The surface this antibody Fv covers on the XAC2610-related protein from Flavobacterium is made mostly of loops, with a few neighbouring strand residues. Its chemistry is mixed, with glycines, nonpolar side chains and both kinds of charge.

Target: MKIAILYILILFSANCFSQKNIEFYQKDQTKIKINLPKDSEKLEVQTSKNNKPQIILNIEISGSITGKESNIKIEDYNFDGYKDFSVYHTDDGMGVYRVYQIFIYNPANGLFKEAKIPSDSSPQCSEFCDVAINKKDKTFESTCRGAARWHTDRWKFNKNNKLTLLKSKSE

Starting design: VH: QVQLKESGPGLVAPSQSLSITCTVSGFPSDRIAVNWVRQPPEKGLEWLGMITSAGDTAYNSALKSRLSITKDNSKSQVFLKMNSLQTDDTARYYCAMVGPNKGFEYWGQGTLVTVSA VL: NIMMTQSPSSLAVSAGEKVTMSCKSSQSLLLKRRGINLLAWYQQKPGQSPKLLIYWASKRYSGVPDRFTGSGSGTDFTLTINSVQTEDLAVYYCHQLYSPFTFGGGTKLEIK

Predicted complex (target, then binder):
């Protein structure tokens, strides 16, 4: 018993990868499970709506300079009442700001789709940075920093879940 | 404008420790994140390490056992310490900052450190 | 660690000539999600600090003349100076920002 417990603890220590496992319910009672193993370019989403997990590729791992694991944040980014999520590292942005990948829930099929900066937009930030929701305006802001200047892009999803750049400001 | 300035001892004896200060102006003191780079005479650039705005550090693996980077936000200063200096540690030492475009946009003038008996 | 190899180590050309120099990485610098390469080029003139020329492999930094062009993707990158000027006398360094940062060994450009 003690030897087996110690062996299991040693194995967990040797194979213990920091990872994020998050569970929550959508307002329609769909159960969501998100699993992101440490240093993985893959994220797995299991929903009670689908028999197979969704595999999301291209989770950016190059942003962790100090070896910190990714974080998952649950938010309603398109203000449709369903929970979405984002992934970020605390030391992204070369230690100045955080970089986010944002994933929007589609309640019709139970899948998440990454929101990407539209190619026909001209934001000040090349990626989603230090993302913050503005509930009053039903927008989110992305703030990236140069040395002496802050650049803020304000984004909104339309009814078709297309991302629109509303305003860019530099201070 | 963001400006970086290194200050260091100039001449250091072998086996001693090096301390260099990077003073940052034109940037919010609580958000300073700095990279250290050195260049031996007539040689290329070598990244030494960095400190994030939150105070986390990363180091060049070949030099990690000899390096320590700290900062004092109240003074807008970042400090590089290197132990057990040898003559091949003679170099110009730079501090640099990343801009929003993912390059080292801002560099100090560098400070020459000579390790000689 | 990602190894960065630059070639040639030096070259000499006349003003007005086209110059091409190579930078190779030991692994891909491509951020697949964003379609960008985390590679930068710097110019270091004699007695000066390095100055950023190119970021994301191909984007000119503010104030950099049009004659400087970065290209390549993945592991193979090129800096081109289409019509070299006398003030381009410098050492040029590539630099990867994908995983704890590594500089290439540099290419020294001399103007005859």

All structures and binding effects here come from computation rather than measurement. Binder residues are marked HC (heavy chain) or LC (light chain), and unmarked residues are the target's. Numbering runs sequentially along each chain. Each step modifies the current lead, and its changes are kept only if the prediction improves.

Problem 1: Should we expect HC Ser53 to Gly and LC Pro100 to Lys to boost binding? The starting design has no reliable pose, so their original contacts are unknown.

Solution: Yes, a large boost is predicted, and this becomes the current lead. HC Gly53 grazes Gly95 and Val96, while LC Lys100 brushes Ile65. Glycine may let the loops approach more closely, but such light contacts explain little, and either change could be responsible.

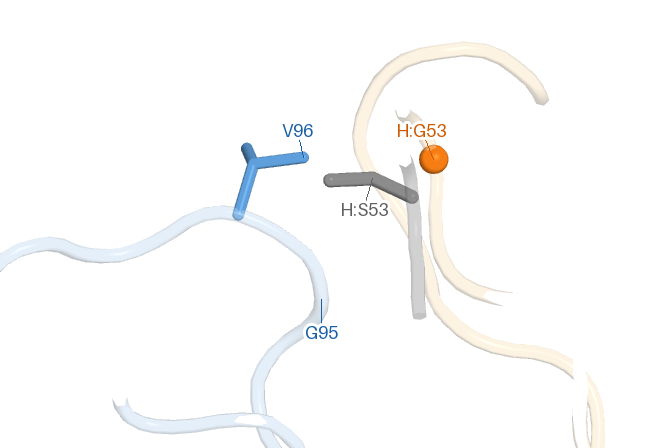
HC Ser53 to Gly, with the old side chain in gray, the new residue in orange, and target Gly95 and Val96 in blue. Throughout, dashed lines are the polar contacts of just the one model drawn; only those that persist from model to model count as bonds in the text.

Problem 2: What verdict describes the binding consequence of HC Pro100 to Glu and LC Tyr98 to Val? The proline rests on Gly146 and Ala147, and the tyrosine skims Gly63 and Ile65.

Solution: Decline, the prediction says. HC Glu100 lies against Arg145 and Gly146, LC Val98 keeps the same faint contacts, and HC Met50 leaves Asp92. Losing proline's rigidity may unsettle CDR-H3.

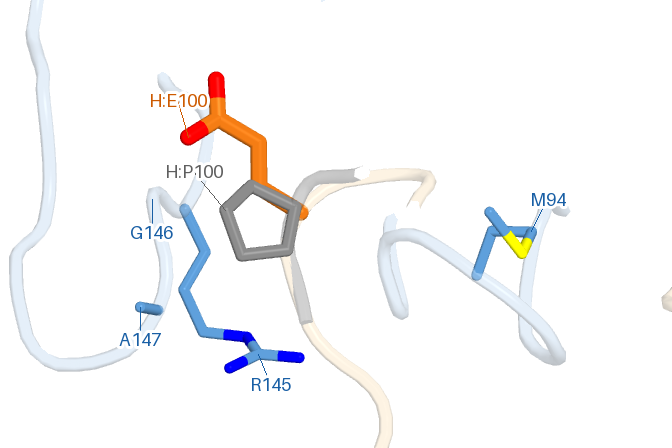
HC Pro100 to Glu, with target Arg145, Gly146 and Ala147.

Problem 3: How do HC Pro28 to Ser and LC Ser99 to Gly affect affinity? The proline has no lasting target contact, and the LC serine just reaches Ile65.

Solution: Predicted affinity increases, and both changes carry forward. Their own contacts stay the same, but HC Trp47 now meets Ile65, and HC Val98 and HC Lys102 settle against Met94. The benefit seems indirect, perhaps from loops freed to adjust.

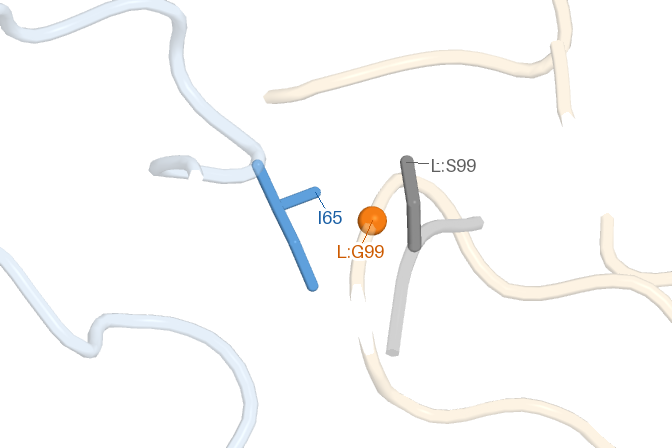
LC Ser99 to Gly, with target Ile65.

Problem 4: Is a boost likely from HC Phe27 to Leu, HC Arg31 to Pro and HC Ile32 to Glu? The phenylalanine lies against Arg145, Ala148 and Trp150, the arginine leans on Trp150, and the isoleucine grazes Arg145.

Solution: No, expect a decline. HC Leu27 keeps only Ala148 and HC Pro31 loses contact, though HC Glu32 reaches Val96. The backbone hydrogen bond from HC Val98 to Arg145 also goes. Uncovering Arg145 and Trp150 probably outweighs the gains.

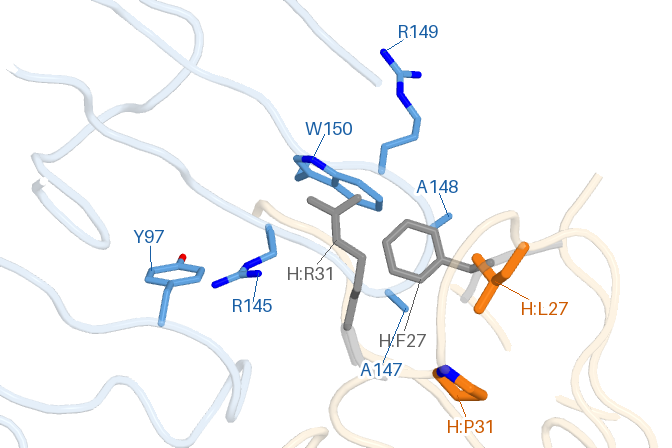
HC Phe27 to Leu and HC Arg31 to Pro, with target Arg145, Ala148 and Trp150.

Problem 5: What follows from HC Arg31 to Tyr, HC Ala33 to Ile and LC Lys32 to Asn? The arginine rests on Trp150, the alanine brushes Asp92, and the lysine forms a salt bridge with Glu41.

Solution: Decline, and a steep one in the prediction. No dependable pose remains, so contacts cannot explain it. Crowding by isoleucine and loss of the lysine's charge are both plausible.

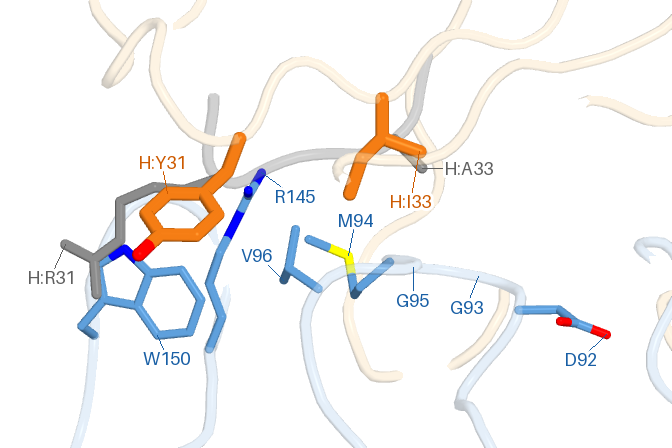
HC Arg31 to Tyr and HC Ala33 to Ile, with target Asp92 and Trp150.

Problem 6: What happens to affinity with HC Ile32 to Phe, HC Thr52 to Ser and HC Ala54 to Glu? The isoleucine skims Arg145, the threonine skims Thr66 and Asp92, and the alanine has no regular partner.

Solution: Computed affinity increases, making this the current lead. HC Glu54 forms a salt bridge with Arg98, HC Ser52 brushes Gly95, and HC Phe32 holds no contact. Elsewhere, HC Arg31 pairs with Asp130, and the backbones of HC Gly53 and Gly95 share a hydrogen bond. Matched charges and a closer CDR-H2 fit probably help, though no change is tested alone.

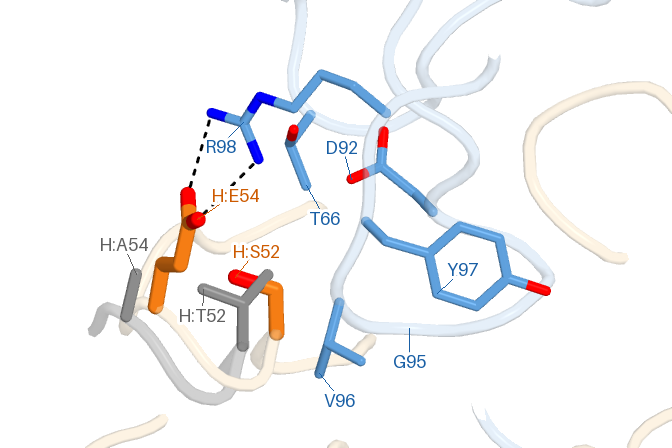
HC Thr52 to Ser and HC Ala54 to Glu, with target Gly95 and Arg98.

Problem 7: Should HC Gly53 to Ala, LC Leu31 to Tyr and LC Arg34 to Tyr strengthen binding? The glycine bonds to Gly95, the leucine rests on Glu60, and the arginine makes salt bridges with Glu60 and Glu127.

Solution: No, expect a large decline. HC Ala53 keeps its bond and meets Val96. The tyrosines hydrogen-bond to the glutamates, but LC Arg33 loses its own salt bridges to them, and HC Val98 loses its bond to Arg145. Neutral hydrogen bonds seem a poor substitute for charge on this acidic patch.

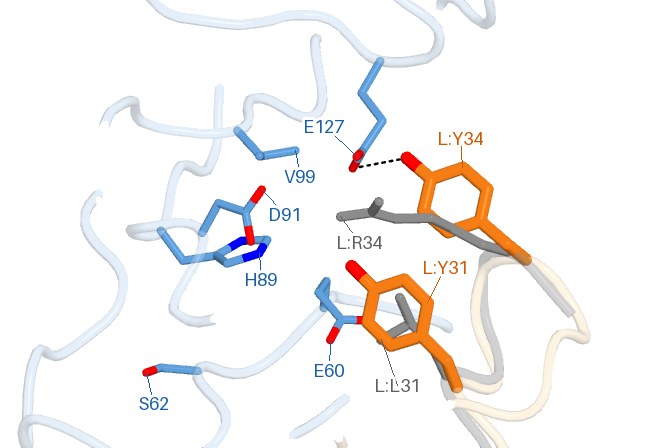
LC Arg34 to Tyr and LC Leu31 to Tyr, with target Glu60 and Glu127.

Problem 8: Which word sums up HC Met50 to Phe with HC Pro100 to Ala? The methionine sits against Ile65 and Asp92, the proline against Gly146.

Solution: Decline, predicted to be large. HC Phe50 trades Asp92 for Thr66, and HC Ala100 makes only glancing contacts. The hydrogen bonds to Gly95 and Arg145 disappear, suggesting that a rigid ring, a looser CDR-H3 or both shift the heavy chain.

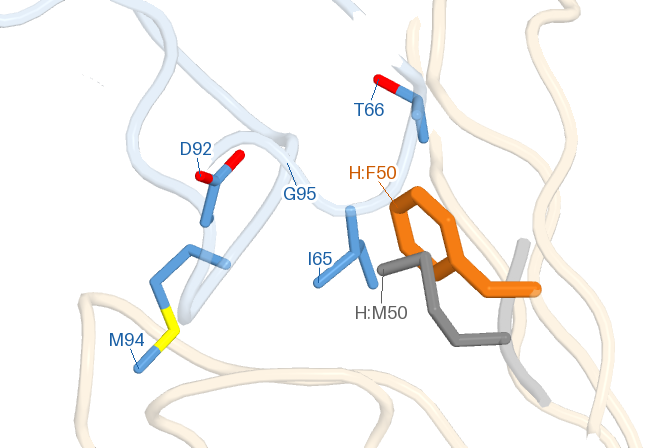
HC Met50 to Phe, with target Ile65, Thr66 and Asp92.

Problem 9: How does affinity respond to HC Asp56 to Asn, HC Pro100 to Leu and HC Tyr106 to Gly? The aspartate touches Thr66 and forms a salt bridge with Lys68, the proline covers Gly146, and the tyrosine grazes Ala147.

Solution: Modelled affinity decreases sharply. HC Asn56 keeps only Thr66, HC Leu100 touches lightly, and HC Gly106 loses contact. Lys68 pairs with HC Glu54 instead, so poorer CDR-H3 packing may matter as much as the missing charge.

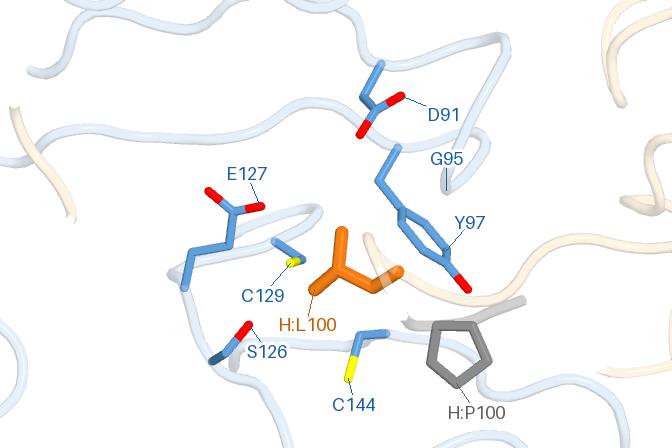
HC Pro100 to Leu, with target Asp91, Tyr97 and Cys144.

Problem 10: Can we expect a boost from HC Ser52 to Ile and LC Arg33 to Tyr? The serine brushes Gly95, while the arginine touches Gln101 and forms salt bridges with Glu60, Glu114 and Glu127.

Solution: No, a large decline is predicted. HC Ile52 presses on Gly95, and LC Tyr33 spreads over Asn58, Glu60, Gln101 and Lys116, hydrogen-bonding to Glu114. However, the salt bridges from HC Glu54 to Arg98 and LC Arg34 to Glu60 break. Extra packing apparently cannot repay the lost charge pairing.

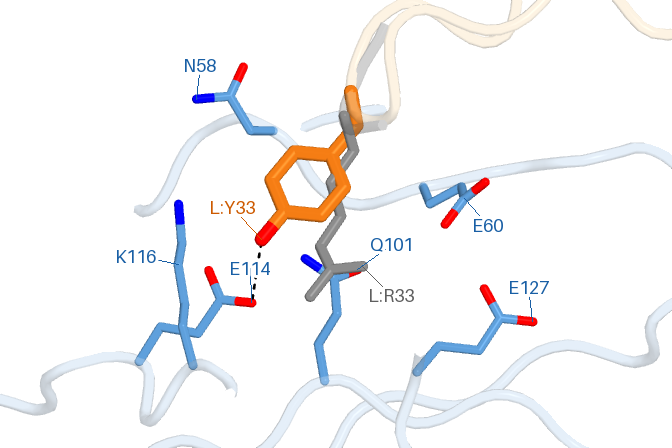
LC Arg33 to Tyr, with target Glu60, Glu114 and Glu127.

Problem 11: What is the verdict on HC Pro100 to Met and LC Lys59 to Thr? The proline lies on Gly146, and the lysine has no stable target contact.

Solution: Decline, as computed. HC Met100 reaches Cys144, Arg145 and Gly146, while LC Thr59 stays off the target. The contacts do not explain the loss, although it again fits a role for proline in shaping the loop.

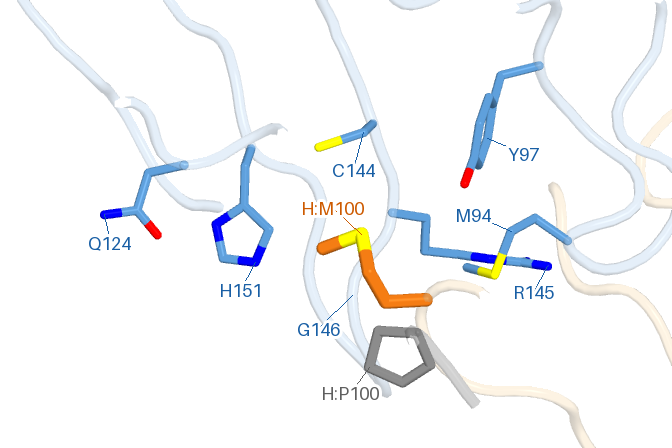
HC Pro100 to Met, with target Cys144, Arg145 and Gly146.

Problem 12: What do HC Ser28 to Asp and HC Gly53 to Glu do to affinity? In the current lead, these residues bond backbone to backbone with Ala148 and Gly95, respectively.

Solution: Predicted affinity decreases. HC Asp28 skims Ala148 and Glu171, and HC Glu53 leans on Val96. Their backbone bonds vanish, as does that of HC Val98 to Arg145. Larger, charged side chains may hold the backbones apart.

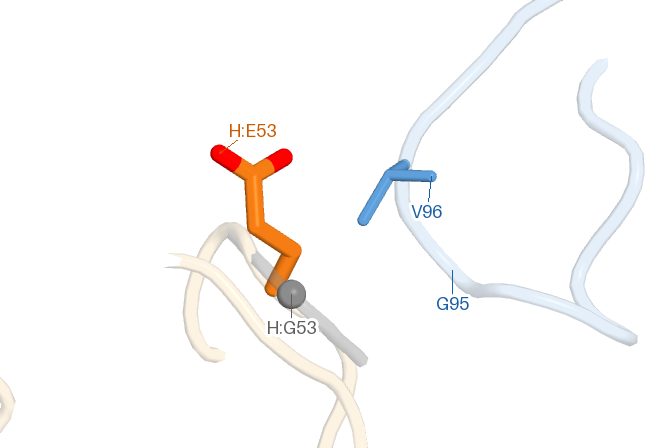
HC Gly53 to Glu, with target Gly95 and Val96.

Problem 13: Should binding benefit from HC Phe27 to Leu, HC Ser28 to Asn and HC Tyr106 to Leu? The phenylalanine covers Arg145 and Ala148, the serine bonds to Ala148, and the tyrosine brushes Ala147.

Solution: No, expect a steep decline. HC Leu106 settles on Ala147, but HC Leu27 loses Arg145, HC Asn28 merely grazes Glu171, and HC Val98 loses its hydrogen bond. As in step 4, the aromatic ring may be needed to position Arg145.

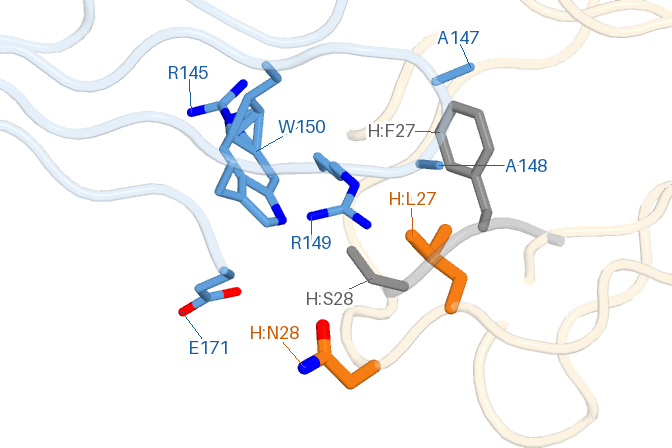
HC Phe27 to Leu and HC Ser28 to Asn, with target Arg145, Ala148 and Glu171.

Problem 14: What verdict fits HC Gly99 to Phe with LC Arg34 to Leu? The glycine lightly touches Met94 and Arg145, and the arginine pairs with Glu60 and Glu127.

Solution: Decline, by a wide predicted margin. The binder can no longer be placed reliably. The ring may lack room, and leucine offers the glutamates no charge, but there are no contacts to confirm either idea.

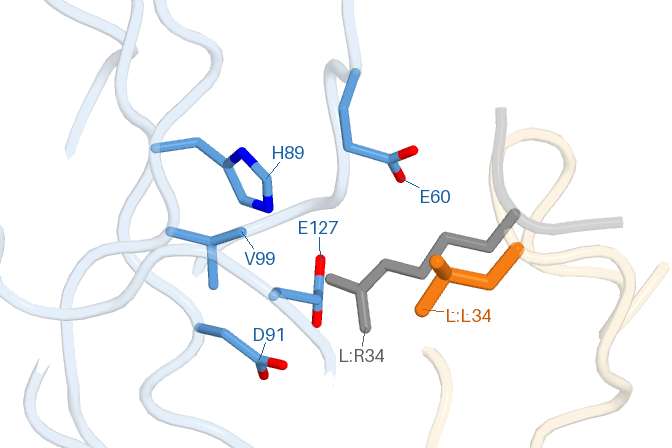
LC Arg34 to Leu, with target Glu60 and Glu127.

Problem 15: How does affinity fare with HC Ser29 to Gly, LC Leu31 to Phe and LC Arg34 to Gln? The serine hydrogen-bonds to Trp150, the leucine rests on Glu60, and the arginine bridges Glu60 and Glu127.

Solution: Computed affinity decreases greatly. LC Phe31 keeps Glu60, but HC Gly29 only brushes Trp150, and LC Gln34 scarcely reaches the glutamates. Lost positive charge is a likely contributor, as in steps 7 and 14.

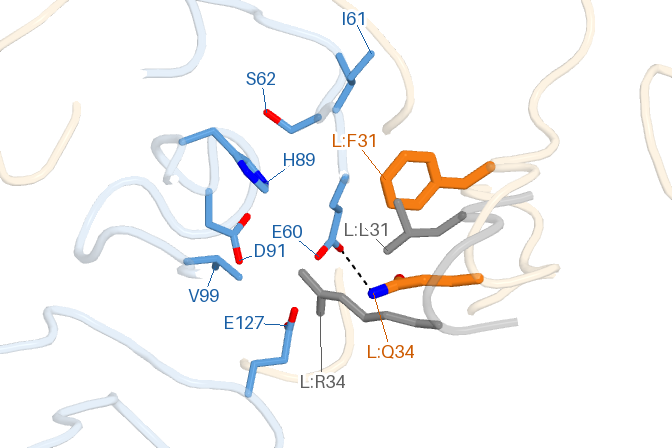
LC Arg34 to Gln and LC Leu31 to Phe, with target Glu60 and Glu127.

The best design is the one from step 6, which also carries the changes of steps 1 and 3. It is predicted to bind far better than the start, with moderate confidence in its modelled interface.

Final design: VH: QVQLKESGPGLVAPSQSLSITCTVSGFSSDRFAVNWVRQPPEKGLEWLGMISGEGDTAYNSALKSRLSITKDNSKSQVFLKMNSLQTDDTARYYCAMVGPNKGFEYWGQGTLVTVSA VL: NIMMTQSPSSLAVSAGEKVTMSCKSSQSLLLKRRGINLLAWYQQKPGQSPKLLIYWASKRYSGVPDRFTGSGSGTDFTLTINSVQTEDLAVYYCHQLYGKFTFGGGTKLEIK

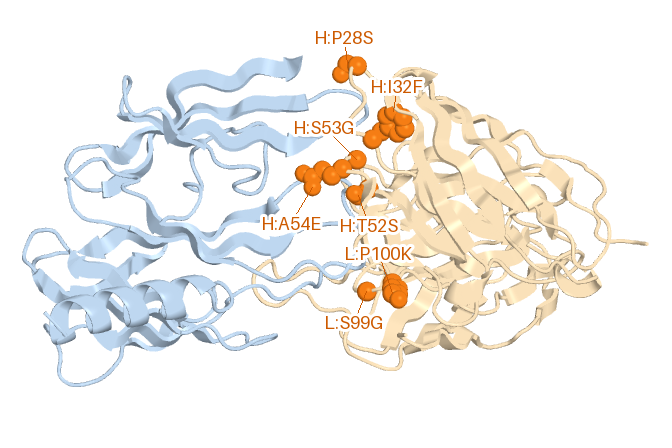
The final complex, with the target in pale blue, the binder in pale orange, and side chains that differ from the start as orange spheres.

For this target, the predictions favor matched charges. CDR-L1 should be positive, with LC Lys32 facing Glu41, and LC Arg33 and LC Arg34 facing the patch of Glu60, Glu114 and Glu127. HC Arg31 and HC Lys102 likewise answer Asp130 and Asp91, while acidic HC Glu54 and HC Asp56 meet Arg98 and Lys68.

They also favor a close fit against the target's loops: small residues at HC Ser28 and HC Gly53 for backbone bonding, an aromatic HC Phe27 on Arg145, a flexible, nonpolar HC Met50 on Ile65, and a rigid HC Pro100 on Gly146. Because the changes come in groups, these individual roles remain inferences. The predictions argue against neutralizing CDR-L1, replacing HC Pro100, adding bulk at the interface glycines, or disturbing the backbone hydrogen bond from HC Val98 to Arg145.